The nanobody covered a largely hydrophobic surface on the quinol monooxygenase YgiN from Streptosporangiales. The site ran from a methionine-rich helical stretch into the adjoining loop, with a strand along its edge.

Target sequence: MSAGESGPPSRVCRALVWQAGPVIAIIRYSVPEERAAAFLEDAEGILDLFAAQPGYVRGRVARAVDEPGLWALVSEWEGAGFYRRALSAARMAMYPLMTLMINEPTAFEEVYPADG

Starting nanobody sequence: EVQLQASGGGLVQAGGSLRLSCAASGRTSNINTMAWFRQAPGKEREFVTAIWVAFGFTSYTDSVKGRFTISRDNAKNTVYLEMNSLKPEDTAVYYCATRVGRRYVPDLIPETFDYWGQGTQVTVSS

Co-folded model of the target and the binder:
Amino acid sequence: MSAGESGPPSRVCRALVWQAGPVIAIIRYSVPEERAAAFLEDAEGILDLFAAQPGYVRGRVARAVDEPGLWALVSEWEGAGFYRRALSAARMAMYPLMTLMINEPTAFEEVYPADG
Amino acid sequence: EVQLQASGGGLVQAGGSLRLSCAASGRTSNINTMAWFRQAPGKEREFVTAIWVAFGFTSYTDSVKGRFTISRDNAKNTVYLEMNSLKPEDTAVYYCATRVGRRYVPDLIPETFDYWGQGTQVTVSS
């Protein structure tokens, strides 16, 4: 069960019934300045592949405000399974960037706002 | 400190199948890659397959593609190697290995792996 079944539910209603909901994926990269332009091009390509996958909602590439070498590839999905399948589909595009990626969890279930 | 225990080896006829397991224990939270290597008598230890913990991406040496499958159970910190269509050339001691750290390393050679299991023997008879 992936989404709420009524109109916009109250926070109390969402807190009492856990349902599979949207996932926010945040993949952080430590990118040397000399690789920034190539990284951005590669990240855009990954988002293009993600956008073609079922369950994709939106995506962004961002830089840390106070740490220029720290980048984030952010995407939103209707559920964790969609994200995992999108990763598989984009594997060849993502593999070259693995050496820049920070080893940490990337998928987060959205628990606020409590909306399906 | 990560400790690795490989198991599941044995004797099998050519064309047969085996499933190897490698359980990781200890300080496992910083593992970034889990891999299988093998060493046949009189030969150097060689890469077989790896799984990158992030996203579950896999890599295979050419001679095993389509026959071997690596997978991982995150909850148990265990990696598996499903070996199908086994050939006598697959006979070797199979070692599981891990590497740890915040950053990933592209090279899949023994020198880049931090922790090693004791190995499990796979013998494929003709």

Every structure and outcome here came from computation, not from experiment. Residues are numbered sequentially along each chain, not by an antibody scheme.

At the start, the binder's CDR2 laid W52, F55 and F57 against the helical stretch, while CDR3 followed the target from M98 to N103. Each candidate was made from the incumbent, the best design so far, and compared with it.

## Candidate 1: G101→L

In the binder's CDR3, G101 made a backbone hydrogen bond to target N103. With G101→L, the binder was predicted to hold the target far less firmly, and the change was dropped. The candidate could not be placed reliably, so its contacts were unknown. Glycine may have allowed a close approach or backbone shape that leucine could not.

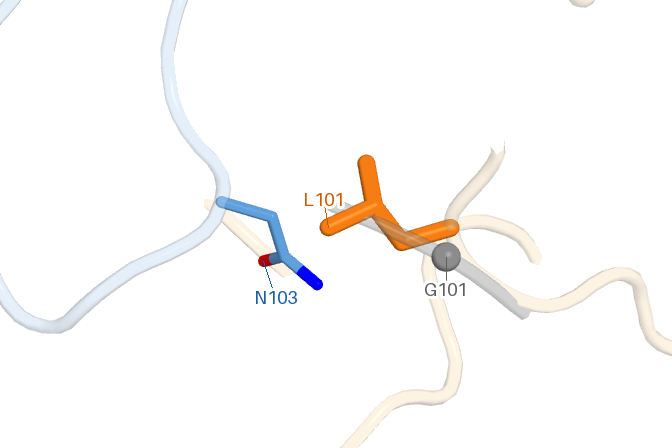
G101→L laid onto the earlier design's pose beside target N103, with the old side chain gray, the new one orange and the target blue. Only one of the repeated predictions is pictured each time, with dashes for its possible hydrogen bonds; the text counts only contacts that most of the models share.

## Candidate 2: P106→L

Further along CDR3, P106 rested against target T99. The computed verdict on P106→L was a gain, making this the incumbent. Leucine kept that contact and reached target Y95, suggesting that its longer side chain covered more hydrophobic surface. Binder F57 also gained target Y95, while binder F55 lost target M98.

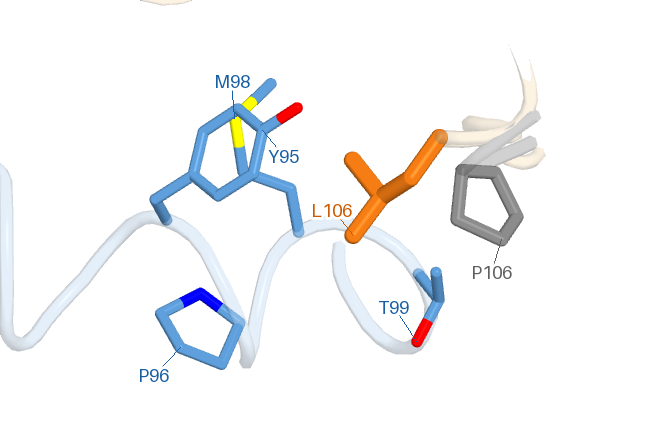
P106→L with target Y95, P96, M98 and T99.

## Candidate 3: F57→L

The binder's F57, in CDR2, lay across target R91, M94, Y95 and M98. F57→L badly hurt predicted binding and was discarded. Leucine retained only Y95, while binder F55 traded target T106 for M98. The broad ring had probably bridged helical turns that leucine could not span.

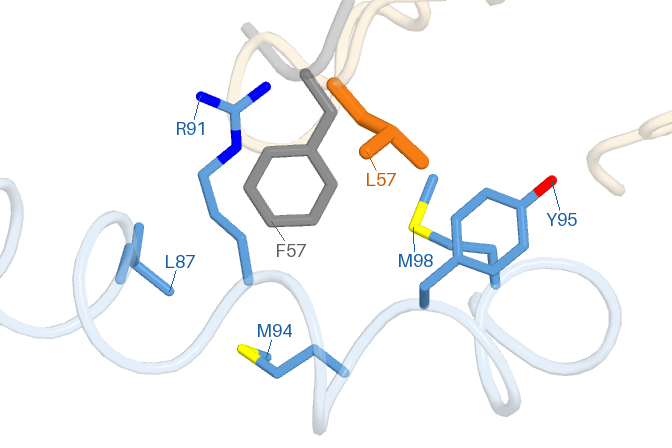
F57→L with target L87, R91, M94, Y95 and M98.

## Candidate 4: Y104→W

In CDR3, Y104 touched target M98, M101 and N103, and hydrogen-bonded to N103. With Y104→W, the modelled hold on the target loosened sharply, so the incumbent stayed. Tryptophan kept the same neighbours but bonded to the M101 backbone instead, and binder R103 lost its hydrogen bond to the backbone of target T99. The larger ring may have nudged CDR3 out of position.

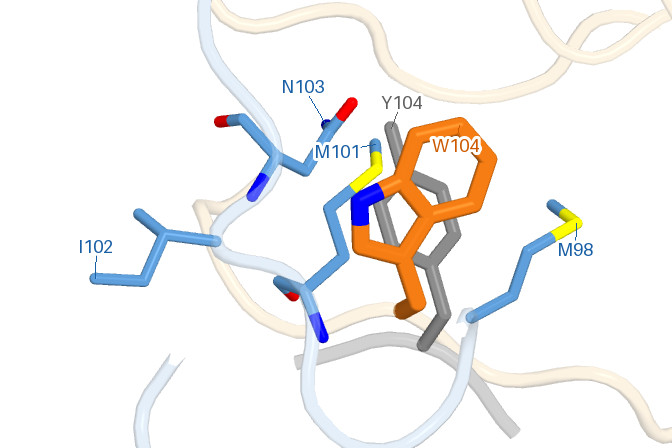
Y104→W with target M98, M101, I102 and N103.

## Candidate 5: F57→Q

This change put a polar amide in place of the CDR2 ring that covered target R91, M94, Y95 and M98. The F57→Q substitution greatly reduced predicted affinity and was rejected. No trustworthy pose emerged, but glutamine was presumably a poor substitute for an aromatic face on this mostly nonpolar patch.

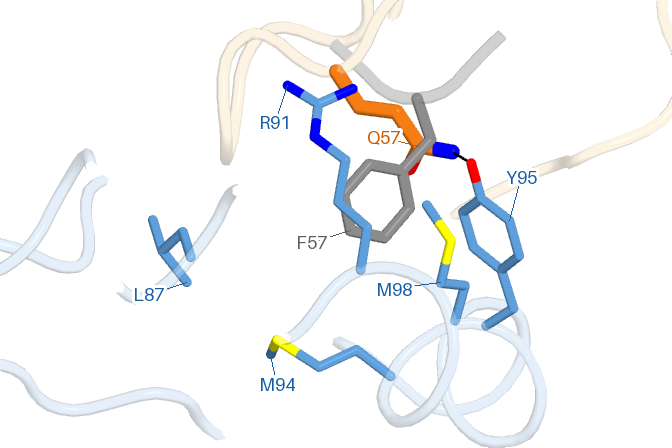
F57→Q with target L87, R91, M94, Y95 and M98.

## Candidate 6: F55→L

Nearby in CDR2, F55 sat among target I27, L87, M94, M101 and T106. Predicted binding improved after F55→L, which joined P106→L in the incumbent. Leucine touched only I27, L87 and M101, but binder F57 regained contact with target L87. A smaller hydrophobic residue may have let the neighbouring ring settle better.

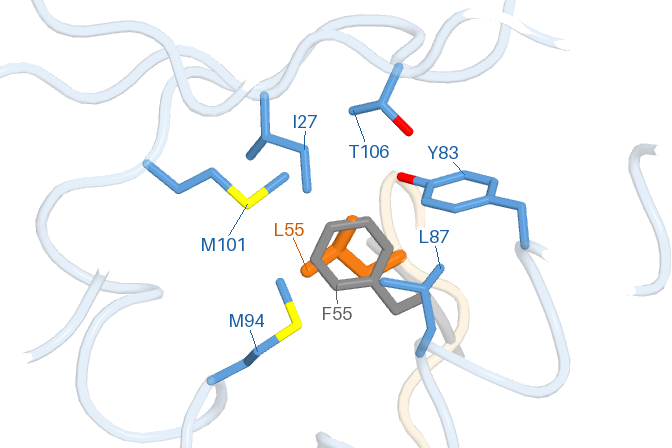
F55→L with target I27, Y83, L87, M94, M101 and T106.

## Candidate 7: R102→K

In CDR3, R102 leaned on target I102, shared a backbone-to-backbone hydrogen bond with target N103, and lay near the like charge of target R28. With R102→K, the binder was expected to hold the target about as firmly, and the incumbent stood. Lysine kept only the backbone bond. Any relief from repulsion may have been offset by lost packing.

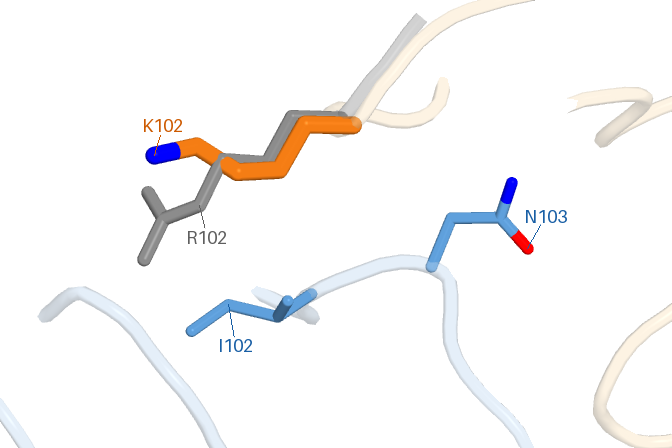
R102→K with target I102 and N103.

## Candidate 8: N32→F

In the incumbent's CDR1, N32 touched target N103. N32→F came out as a predicted loss and was set aside. Phenylalanine met the same residue without finding another partner, and binder L55 lost target I27. The added bulk may have shifted the binder's seating.

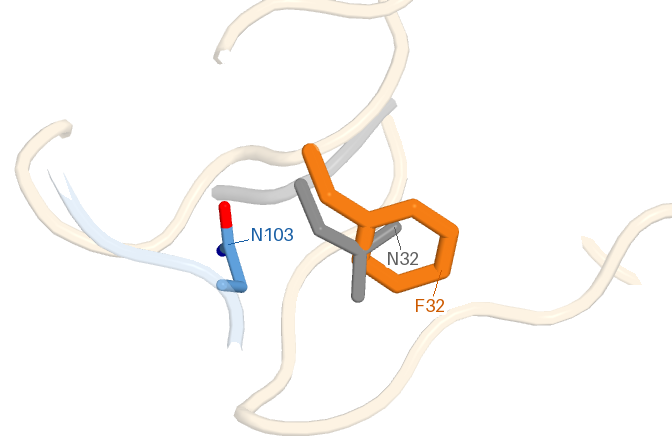
N32→F with target N103.

## Candidate 9: I31→H

The adjacent CDR1 residue, I31, hydrogen-bonded through its backbone to target N103. I31→H hurt modelled binding, so isoleucine remained. Histidine preserved the bond, although binder L55 again parted from target I27. The contacts at position 31 itself did not explain the result.

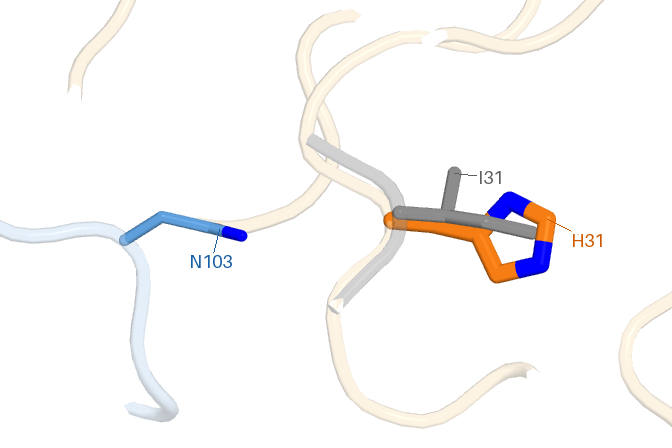
I31→H with target N103.

## Candidate 10: L106→W

The leucine acquired in CDR3 lay against target Y95 and T99. With L106→W, the predicted hold loosened, and leucine was retained. Tryptophan kept both contacts and added target P96, but binder T58 lost its backbone hydrogen bond to target R91. The big ring perhaps gained local surface at the expense of fit elsewhere.

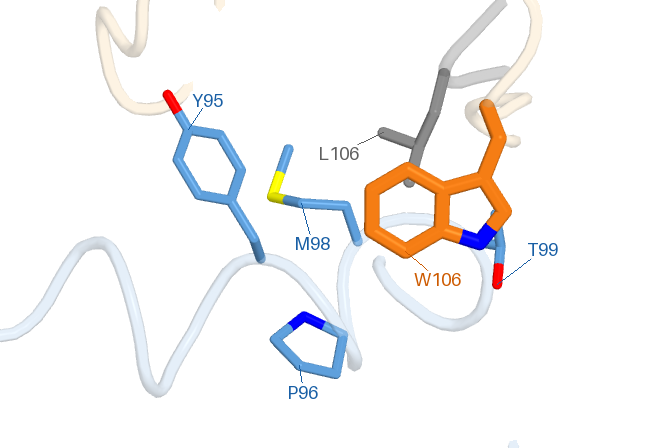
L106→W with target Y95, P96, M98 and T99.

## Candidate 11: W52→F and Y104→I

In CDR2, W52 touched target Y95 and M98. In CDR3, Y104 met target M98, M101 and N103, with a hydrogen bond to N103. Together, W52→F and Y104→I enhanced predicted affinity, and both entered the incumbent.

The smaller side chains kept their packing partners, and binder L106 gained target M98. Target N103 lost its hydrogen bonds to the tyrosine and to the backbone of binder N30. Reduced bulk may have allowed a snugger fit around M98, but neither change could be credited alone.

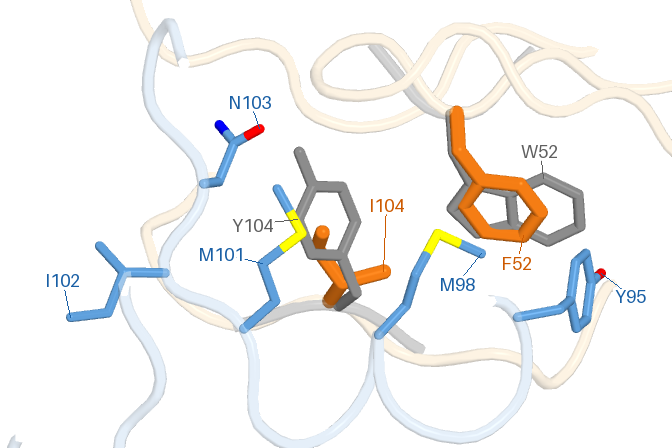
W52→F and Y104→I with target Y95, M98, M101, I102 and N103.

## Candidate 12: N32→Y and L106→V

Binder N32 contacted target N103, while binder L106 now covered target Y95, M98 and T99. Computed binding deteriorated after N32→Y and L106→V, and neither was kept. Both positions retained their partners, while a backbone hydrogen bond to target N103 passed from binder I31 to N30. An oversized ring at 32, shorter reach at 106, or both could have been responsible.

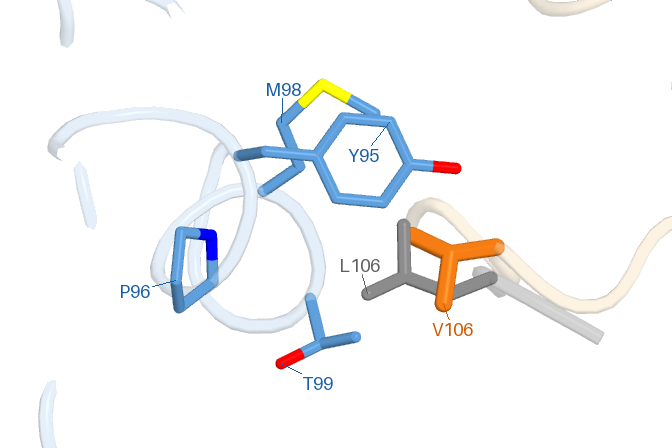
L106→V with target Y95, P96, M98 and T99.

## Candidate 13: R102→Q

This change removed the charge from binder R102, which sat near target R28, touched I102 and bonded to N103. With R102→Q, the binder held the target about as firmly in the prediction, so arginine stayed. Glutamine preserved the backbone bond but lost the I102 contact. As with lysine, the backbone seemed to matter more than the side chain.

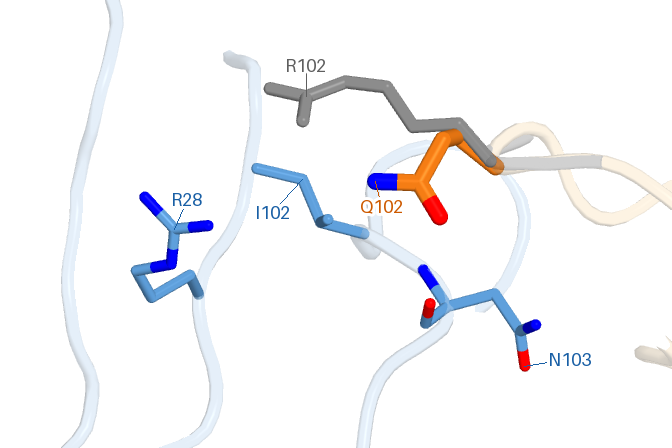
R102→Q with target R28, I102 and N103.

## Candidate 14: R102→Y and L106→F

Within CDR3, R102 faced target R28, I102 and N103, and L106 rested on target Y95, M98 and T99. The computed verdict on R102→Y with L106→F was a loss, leaving the incumbent in place. Tyrosine kept only the backbone bond to N103, phenylalanine added target P96, and binder I104 lost target M101. The resemblance to L106→W suggested crowding at 106, though the two changes were not separated.

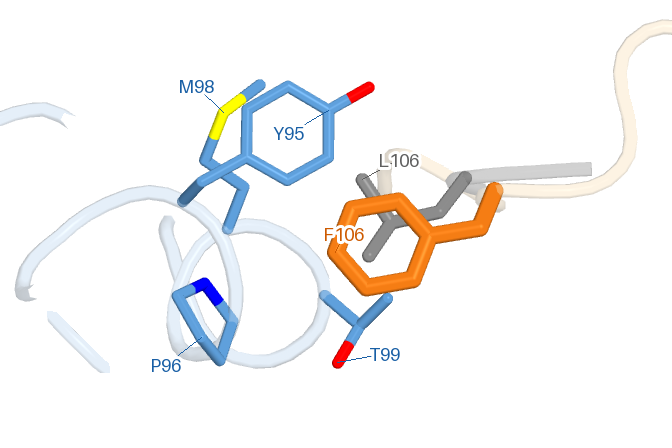
L106→F with target Y95, P96, M98 and T99.

## Candidate 15: R102→M

Here a flexible, nonpolar chain replaced the CDR3 arginine beside target R28, I102 and N103. The R102→M substitution was roughly neutral for predicted affinity and was not adopted. Methionine maintained the backbone bond to N103 without touching I102, again suggesting that this side chain contributed little on balance.

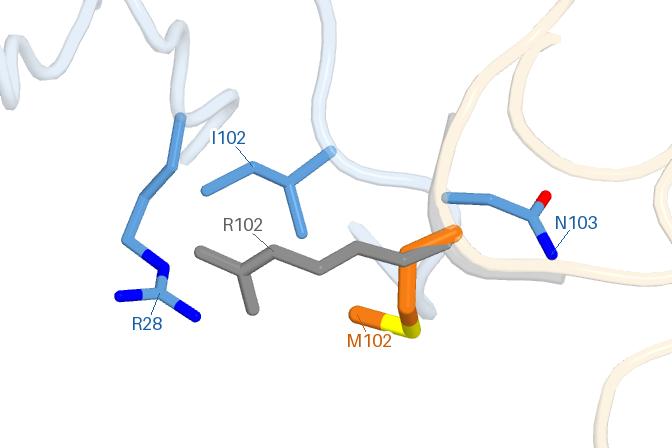
R102→M with target R28, I102 and N103.

## The resulting design

The best design was candidate 11, carrying W52→F, F55→L, Y104→I and P106→L. It was predicted to bind far better than the starting nanobody, and its interface was modelled with confidence.

Final sequence: EVQLQASGGGLVQAGGSLRLSCAASGRTSNINTMAWFRQAPGKEREFVTAIFVALGFTSYTDSVKGRFTISRDNAKNTVYLEMNSLKPEDTAVYYCATRVGRRIVLDLIPETFDYWGQGTQVTVSS

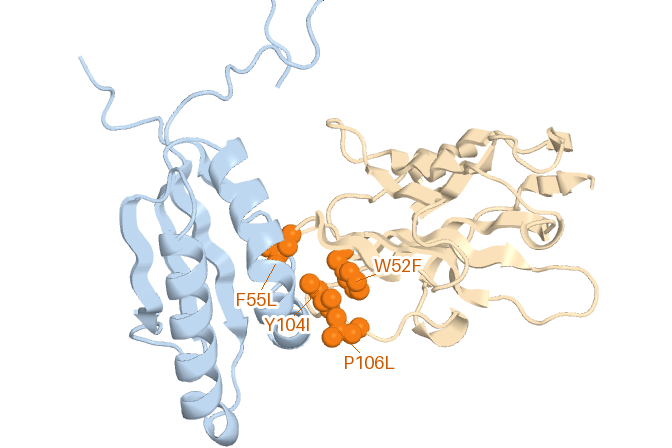
The whole final complex, with the target pale blue, the binder pale orange and the side chains that differ from the start as orange spheres.

On this target, the predictions favored an aromatic anchor surrounded by moderately sized hydrophobic residues. Binder F57 was the anchor, spanning target L87, R91, M94, Y95 and M98. Around it, they preferred leucine at binder positions 55 and 106, and F52 paired with I104 around target M98.

Backbone hydrogen bonds supplied the polar attachment, linking binder I31, G101 and R102 to target N103, binder T58 to target R91, and binder R103 to target T99. Glycine was best left at binder position 101, whereas 102 accepted arginine, lysine, glutamine or methionine about equally.

In the binder, the predictions argued most strongly against leucine or glutamine at 57, leucine at 101 and tryptophan at 104. They also disfavored histidine at 31, phenylalanine at 32 and tryptophan at 106. Overall, they favored side chains that fitted alongside their neighbours over larger ones that simply touched more of the target.